# Designing a minibinder for the ferredoxin reductase component of 3-ketosteroid-9-alpha-monooxygenase

The target is the ferredoxin reductase component of 3-ketosteroid-9-alpha-monooxygenase, from a bioreactor metagenome.

Target sequence: MQHKDAAEAATTPAAVEEAQVQMRLDGEEYAFTCGGHETLLEAALRNGINAPFSCQAGMCASCMCQVKEGAVHMRHNEVLDAKDLAKHWILSCQSVPTSNTLRIQFPE

Starting binder sequence: GLSEKEIIRIIERLIHEMAFVLMNAKSLEELERIFDYALREYEILKEEAKKFRSRKIRRKLFEMFEQLKVVKRKMIKWRAAQ

Predicted starting complex, target first:
């Protein structure tokens, strides 16, 4: 076990350094890695995947997707209500992985 | 009739406009106007889209409907806060 500074901030859930992401969008399957300090949208775009977005501010539904496996932390969310969250909906533009593997699916 | 690309473009514009109003509205009336307009357009676009077998159109319509729900929720909260 490696000891780091004890002053680590508790303002966000612990992000993983790198997550393996499987993504389904419009009938196509994609695989890419997402770093611990980038959003799922940023990682998808960096990998040349035409993932949907509009505002990138947590105010629109354009980047909605559903987590089928794994976990994320969402920075901002003005779109998804409690029922949506219970069904594991997330905003990919605001989501940072908190598990080593993720499987996400955009609406079909 | 509208092409698949035109339908998608219109939906994307309306989602952006709704998000803009959500961020910037200074009155309940602004929210009501965009909601009524976007809801009417949604019904028209949903009907126009029936002739296509497009995963992307279905996703865009889903996104548009979810965006309408966000605007409606904001209207309810605004009214309750007065």
């Amino acid at each position: 076990m490696q000891h780091k500074d004890a002053a680590e901030a508790a303002t966000t859930p612990a992000a993983v350094e790198e997550a393996q992401v499987q993504m389904r969008l419009d009938g196509e399957e994609y695989a890419f890695t997402c770093g611990g300090h980038e959003t799922l949208l940023e990682a998808a775009l960096r990998n040349g995947i035409n993932a949907p977005f509009s505002c990138q501010a947590g105010m629109c539904a354009s980047c909605m997707c559903q987590v089928k496996e794994g976990a994320v932390h969402m920075r901002h969310n003005e779109v998804l209500d409690a029922k949506d969250l219970a069904k594991h909906w997330i905003l990919s533009c605001q989501s940072v992985p908190t598990s080593n593997t993720l499987r996400i699916q955009f609406p079909e | 009739g509208l092409s698949e690309k035109e339908i998608i473009r219109i939906i994307e514009r309306l989602i952006h406009e709704m998000a803009f109003v959500l961020m910037n509205a200074k009155s309940l009336e602004e929210l009501e106007r965009i909601f009524d307009y976007a809801l009417r357009e949604y019904e028209i676009l949903k009907e126009e889209a029936k002739k296509f077998r497009s995963r992307k159109i279905r996703r865009k319509l889903f996104e548009m409907f979810e965006q309408l729900k966000v605007v409606k929720r904001k209207m309810i909260k605004w009214r309750a806060a007065q």

Every structure and binding effect described here is computed rather than measured.

## Variant 1

Problem: What happens when helix 3 of the starting binder takes E to Q at position 63 and V to A at position 70?

Solution: Computed binding goes up, and this variant becomes the working design. Like the glutamate before it, Q63 rests against target A61 and S62, but it also reaches M64 and hydrogen-bonds to the S62 backbone. An amide can donate a hydrogen bond where a carboxylate cannot, which may help here. The smaller A70 still touches target V79, while binder A19 and L22 settle against target M59. Neither edit can be credited alone.

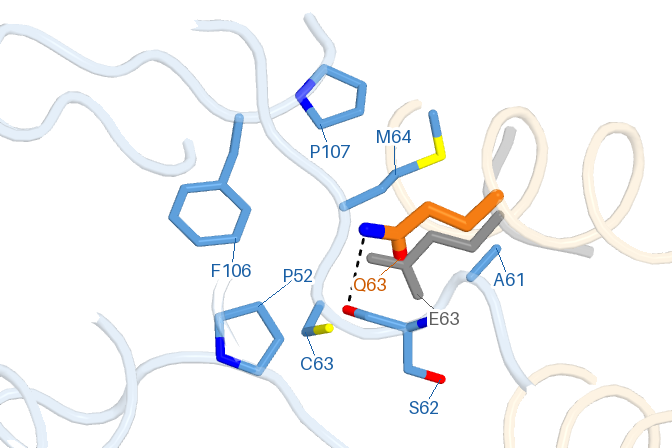
E to Q at position 63 near target A61, S62 and M64, with the old side chain gray, the new one orange and target residues blue. Here and below, any dashes link polar atoms that lie close in one sampled model; the text goes by what most predictions agree on, which may be fewer bonds.

## Variant 2

Problem: How does the binder fare with A to G at position 19, in helix 1, and Q to R at position 67, in helix 3?

Solution: The pair is predicted to destabilize the complex greatly, and no reliable bound arrangement emerges. In the working design, A19 lies against target M59 and C60, and Q67 hydrogen-bonds to the backbone of target M59 and A61. Glycine may loosen the helix, and arginine may be too long for those bonds.

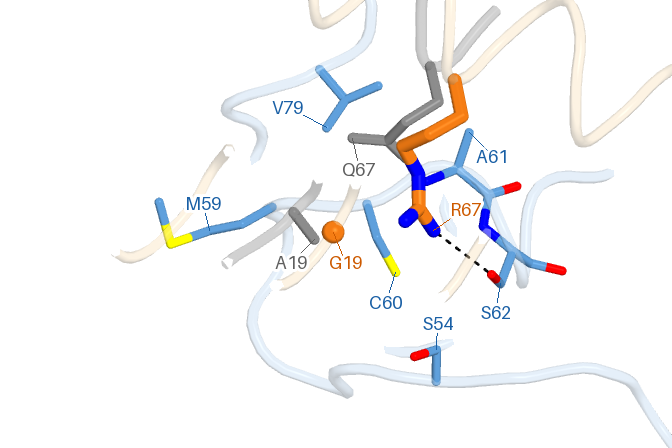
Q to R at position 67 and A to G at position 19, with target M59, C60 and A61.

## Variant 3

Problem: What follows from R to V at position 55 and K to I at position 69, both in helix 3?

Solution: Computed binding goes down sharply, leaving the binder's placement uncertain. R55 ordinarily leans on target D26 and G27, and K69 grazes target D84. Both edits put a branched hydrocarbon where a positive charge faced an aspartate, plausibly a poor match for these acidic spots.

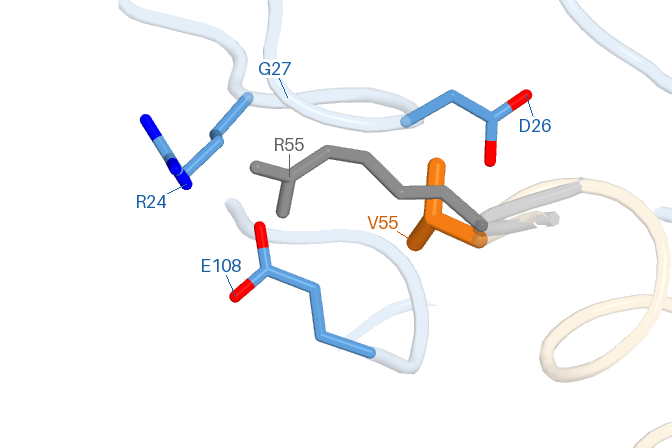
R to V at position 55, overlaid on the working design's pose, with target R24, D26 and G27.

## Variant 4

Problem: Suppose the binder takes A to Y at position 19 and, in helix 3, R to K at position 59. What is the effect?

Solution: A large destabilization is predicted, with no dependable pose to inspect. The working design's R59 forms a salt bridge with target D26 and nestles among L25, P52, F106 and P107. Lysine keeps the charge but lacks the broad, flat guanidinium group. Tyrosine might also crowd target M59 and C60, where alanine fits.

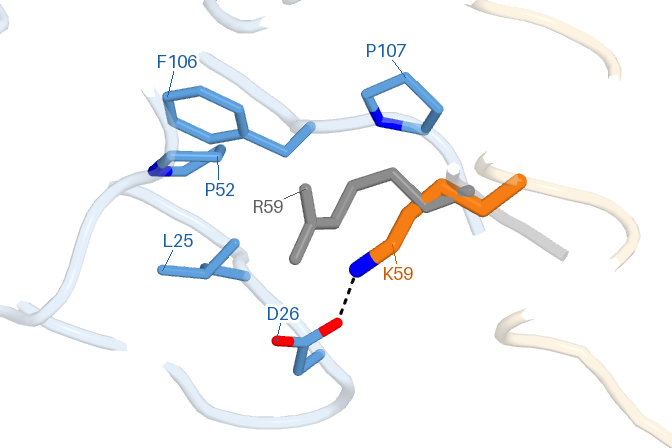
R to K at position 59, with target L25, D26, P52, F106 and P107.

## Variant 5

Problem: What does R to H at position 59 do by itself?

Solution: It sends computed binding far down. H59 touches target P107 and hydrogen-bonds to the E108 backbone, but gives up the D26 salt bridge and the packing against L25, P52 and F106. Binder R55 also leaves target D26, although binder K69 gains a salt bridge to target D81. Histidine, shorter and mostly neutral, seems unable to supply arginine's reach and charge.

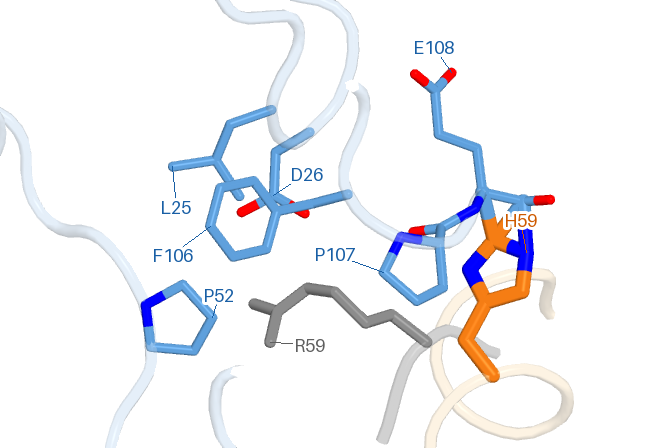
R to H at position 59, with target D26, P52, P107 and E108.

## Variant 6

Problem: Farther along helix 3, what comes of K to A at position 72?

Solution: The edit is predicted to stabilize the complex and joins the working design. Neither residue has a lasting contact with the target, so contacts do not explain the gain. Alanine's strong preference for helices is one possible reason.

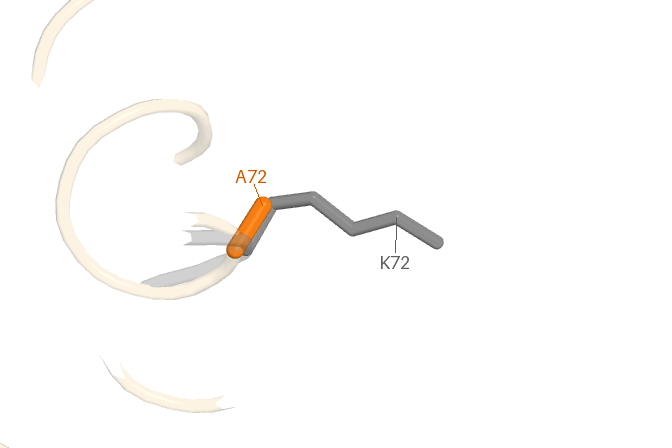
K to A at position 72, with no target residue near enough to draw.

## Variant 7

Problem: How does the complex respond to E to K at position 66 and Q to I at position 67, neighbors in helix 3?

Solution: Computed binding drops steeply. K66 stays against target M64 and replaces a like-charge approach to D84 with a salt bridge, which looks favorable. However, I67 only touches target C60, since its side chain cannot make glutamine's hydrogen bonds to M59 and A61. Binder R55 also slips off target D26 and G27. These losses may outweigh the improved charge pairing.

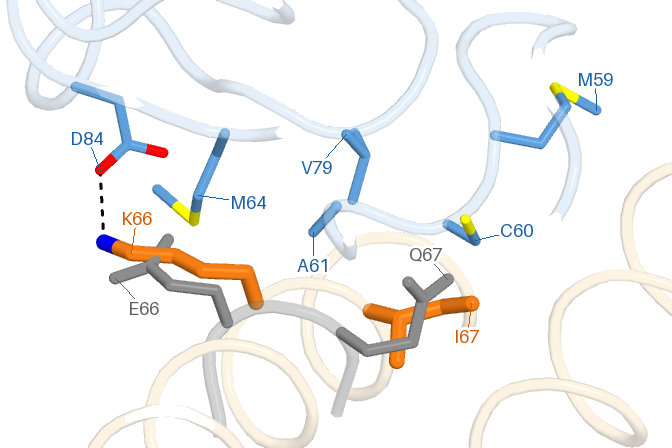
E to K at position 66 and Q to I at position 67, with target M59, C60, A61, M64 and D84.

## Variant 8

Problem: One hydrophobic residue in helix 3 replaces another, F to L at position 62. What is the result?

Solution: This edit is predicted to destabilize the complex severely. F62 spans target M64, W89 and P107, whereas leucine keeps M64 and P107 but misses W89. With nothing else edited, the result suggests that the larger aromatic ring is needed to fill this patch as far as the tryptophan.

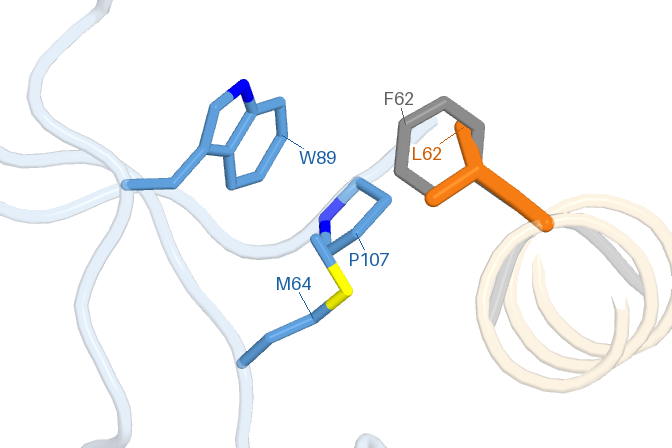
F to L at position 62, with target M64, W89 and P107.

## Variant 9

Problem: Where do R to K at position 55 and R to Q at position 59 take computed binding?

Solution: It goes down a long way. K55 holds no stable target contact, and neutral Q59 trades the salt bridge with target D26, and most of arginine's packing, for a hydrogen bond to the P107 backbone. Binder K56 pairs with target D26 instead, apparently without making up the difference. The disturbance spreads along the helix, as binder F62 loses target P107.

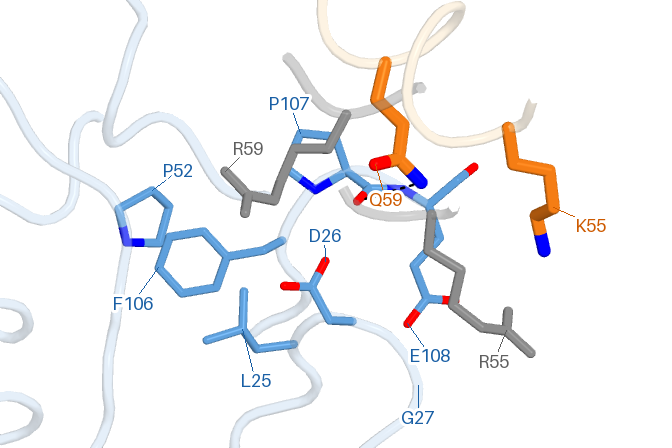
R to Q at position 59 and R to K at position 55, with target D26, G27 and P107.

## Variant 10

Problem: What is the effect of Q to I at position 63 together with Q to T at position 67?

Solution: The complex is predicted to be much less stable. I63 remains against target A61 and S62 but loses M64 and the backbone hydrogen bond, while T67 merely brushes target A61. Helix 1 gains some contacts, including binder H16 with target S54. Those probably cannot replace the hydrogen bonds that the longer glutamines make to the target loop.

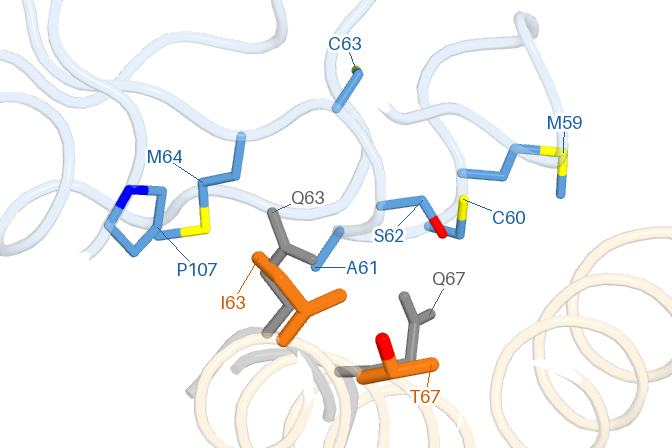
Q to I at position 63 and Q to T at position 67, with target residues M59 through M64.

## Variant 11

Problem: Toward opposite ends of helix 3, what do R to N at position 55 and R to M at position 73 bring?

Solution: They bring a large fall in computed binding. N55 keeps target D26 but loses G27. In the working design, R73 hydrogen-bonds to the backbone of target V79 and forms a salt bridge with D81. Methionine makes neither interaction and finds no steady partner, a likely contributor, though the two edits are not separated.

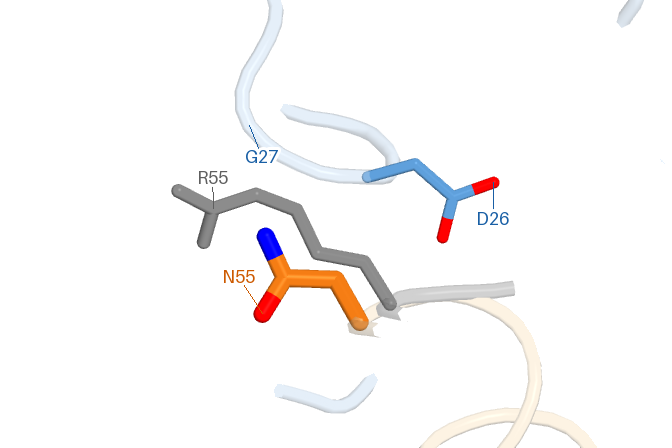
R to N at position 55, with target D26 and G27.

## Variant 12

Problem: In helix 2, what happens with E to S at position 29?

Solution: Computed binding is essentially unchanged, and the edit is not kept. Neither glutamate nor serine engages the target consistently, which fits a position outside the interface.

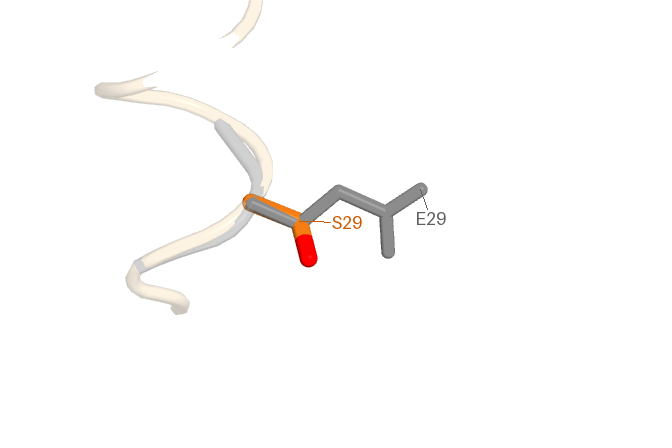
E to S at position 29, with no target residue close enough to show.

## Variant 13

Problem: How does L to Q at position 22, in helix 1, combine with R to K at position 59?

Solution: Together they are predicted to destabilize the complex strongly. Binder position 22 only skims target M59 and E78 with either side chain. K59 preserves the salt bridge to target D26 and touches P107 and E108, but leaves L25, P52 and F106. Binder R55 loses its contacts too. Charge alone therefore seems insufficient at position 59, although Q22 may share responsibility.

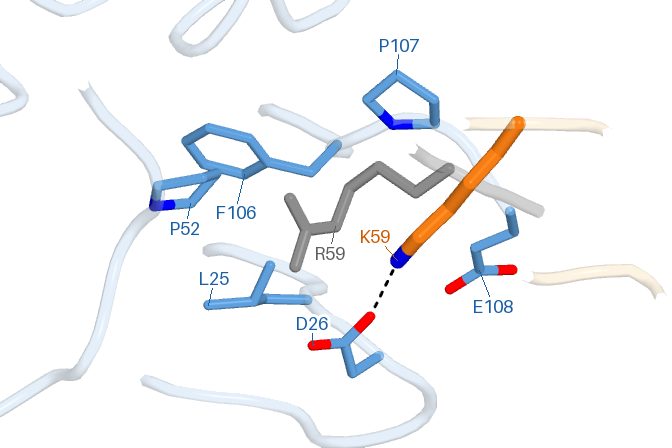
R to K at position 59, with target L25, D26, P107 and E108.

## Variant 14

Problem: What should we expect from R to Y at position 55 and Q to R at position 63?

Solution: Computed binding goes far down, and the binder cannot be placed with confidence. Arginine may be too large for the site Q63 occupies against target A61, S62 and M64. Tyrosine removes a positive charge near target R24, but also any attraction to D26. Without a trustworthy structure, both readings are tentative.

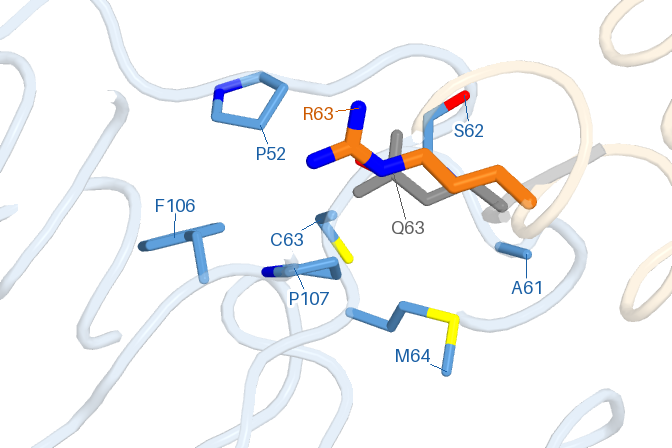
Q to R at position 63, with target A61, S62, M64 and P107.

## Variant 15

Problem: How does the design respond to Q to V at position 67 and R to Y at position 73?

Solution: The edits are predicted to destabilize the complex heavily, and its geometry is left unclear. Valine's side chain cannot reproduce the hydrogen bonds from Q67 to target M59 and A61. Tyrosine has no positive charge to pair with target D81 as R73 does. Either loss could account for the result.

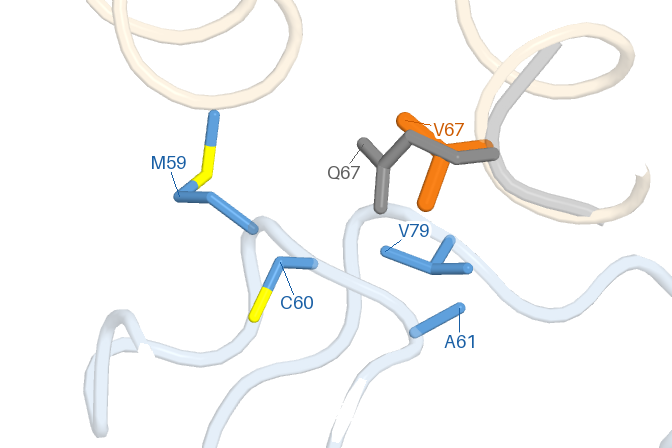
Q to V at position 67, overlaid on the working design's pose, with target M59, C60, A61 and V79.

## Variant 16

Problem: Q to E at position 67 keeps the side chain's shape and adds a charge. What does it do?

Solution: Computed binding falls substantially. E67 still touches target C60 and hydrogen-bonds to A61, and it adds bonds to S62, but the bond to the M59 backbone disappears. Glutamine both donates and accepts hydrogen bonds, whereas charged glutamate only accepts. The missing donor, or the cost of burying a charge, may outweigh the new bonds.

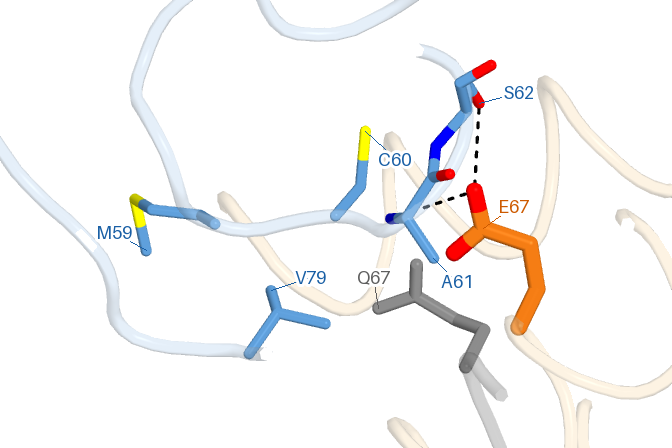
Q to E at position 67, with target M59, C60, A61 and S62.

## Variant 17

Problem: What results from E to V at position 66 and K to R at position 69?

Solution: The pair is predicted to stabilize the complex, and both edits enter the working design. V66 keeps target M64, adds A61 and removes a negative charge beside D84. Where K69 only grazed target D84, R69 forms salt bridges with both D81 and D84. Binder R73 gives up its own bridge to target D81 and gains a hydrogen bond to the E78 backbone. Better packing and better charge matching may both contribute.

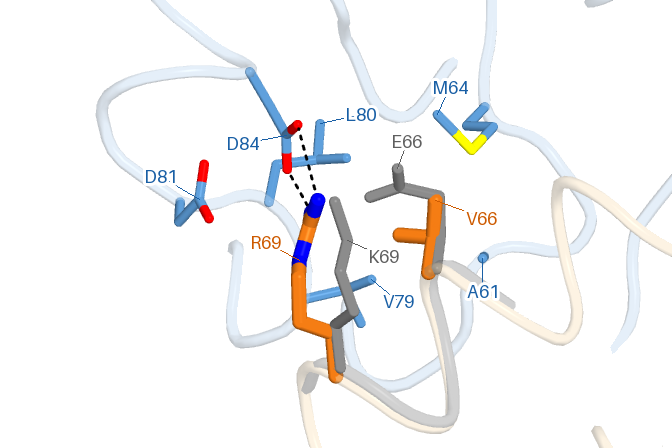
E to V at position 66 and K to R at position 69, with target A61, M64, D81 and D84.

## The final design

Variant 17 is the best overall, with a confidently modelled interface and computed binding far above the start. It carries E to Q at position 63, E to V at position 66, K to R at position 69, V to A at position 70 and K to A at position 72.

Final sequence: GLSEKEIIRIIERLIHEMAFVLMNAKSLEELERIFDYALREYEILKEEAKKFRSRKIRRKLFQMFVQLRAVARKMIKWRAAQ

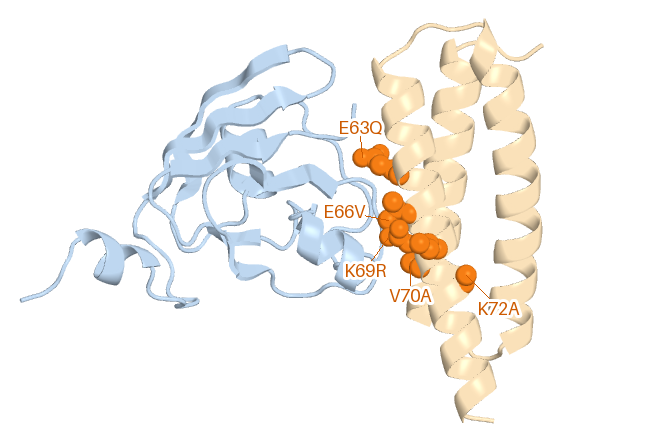
The whole final complex, with the target pale blue, the binder pale orange and side chains that differ from the start as orange spheres.

## What this target wants from a binder

The predictions favor an interface carried by binder helix 3. Arginine at 59 combines a salt bridge to target D26 with broad packing, and phenylalanine at 62 reaches target W89. Glutamines at 63 and 67 offer neutral amides to the backbone of the target loop from M59 to S62. From helix 1, A19, L22 and M23 gather around target M59.

They also favor valine at 66, against target M64, together with arginine at 69, facing target D81 and D84. Arginines at 55 and 73 and alanine at 70 appear suitable, though the evidence comes from paired edits. Alanine at 72 is predicted to help without a steady contact.

The computed results argue against shrinking F62, replacing R59 even with lysine, or exchanging the glutamines at 63 and 67 for charged or branched side chains. New salt bridges elsewhere do not appear to compensate for losing R59 or Q67.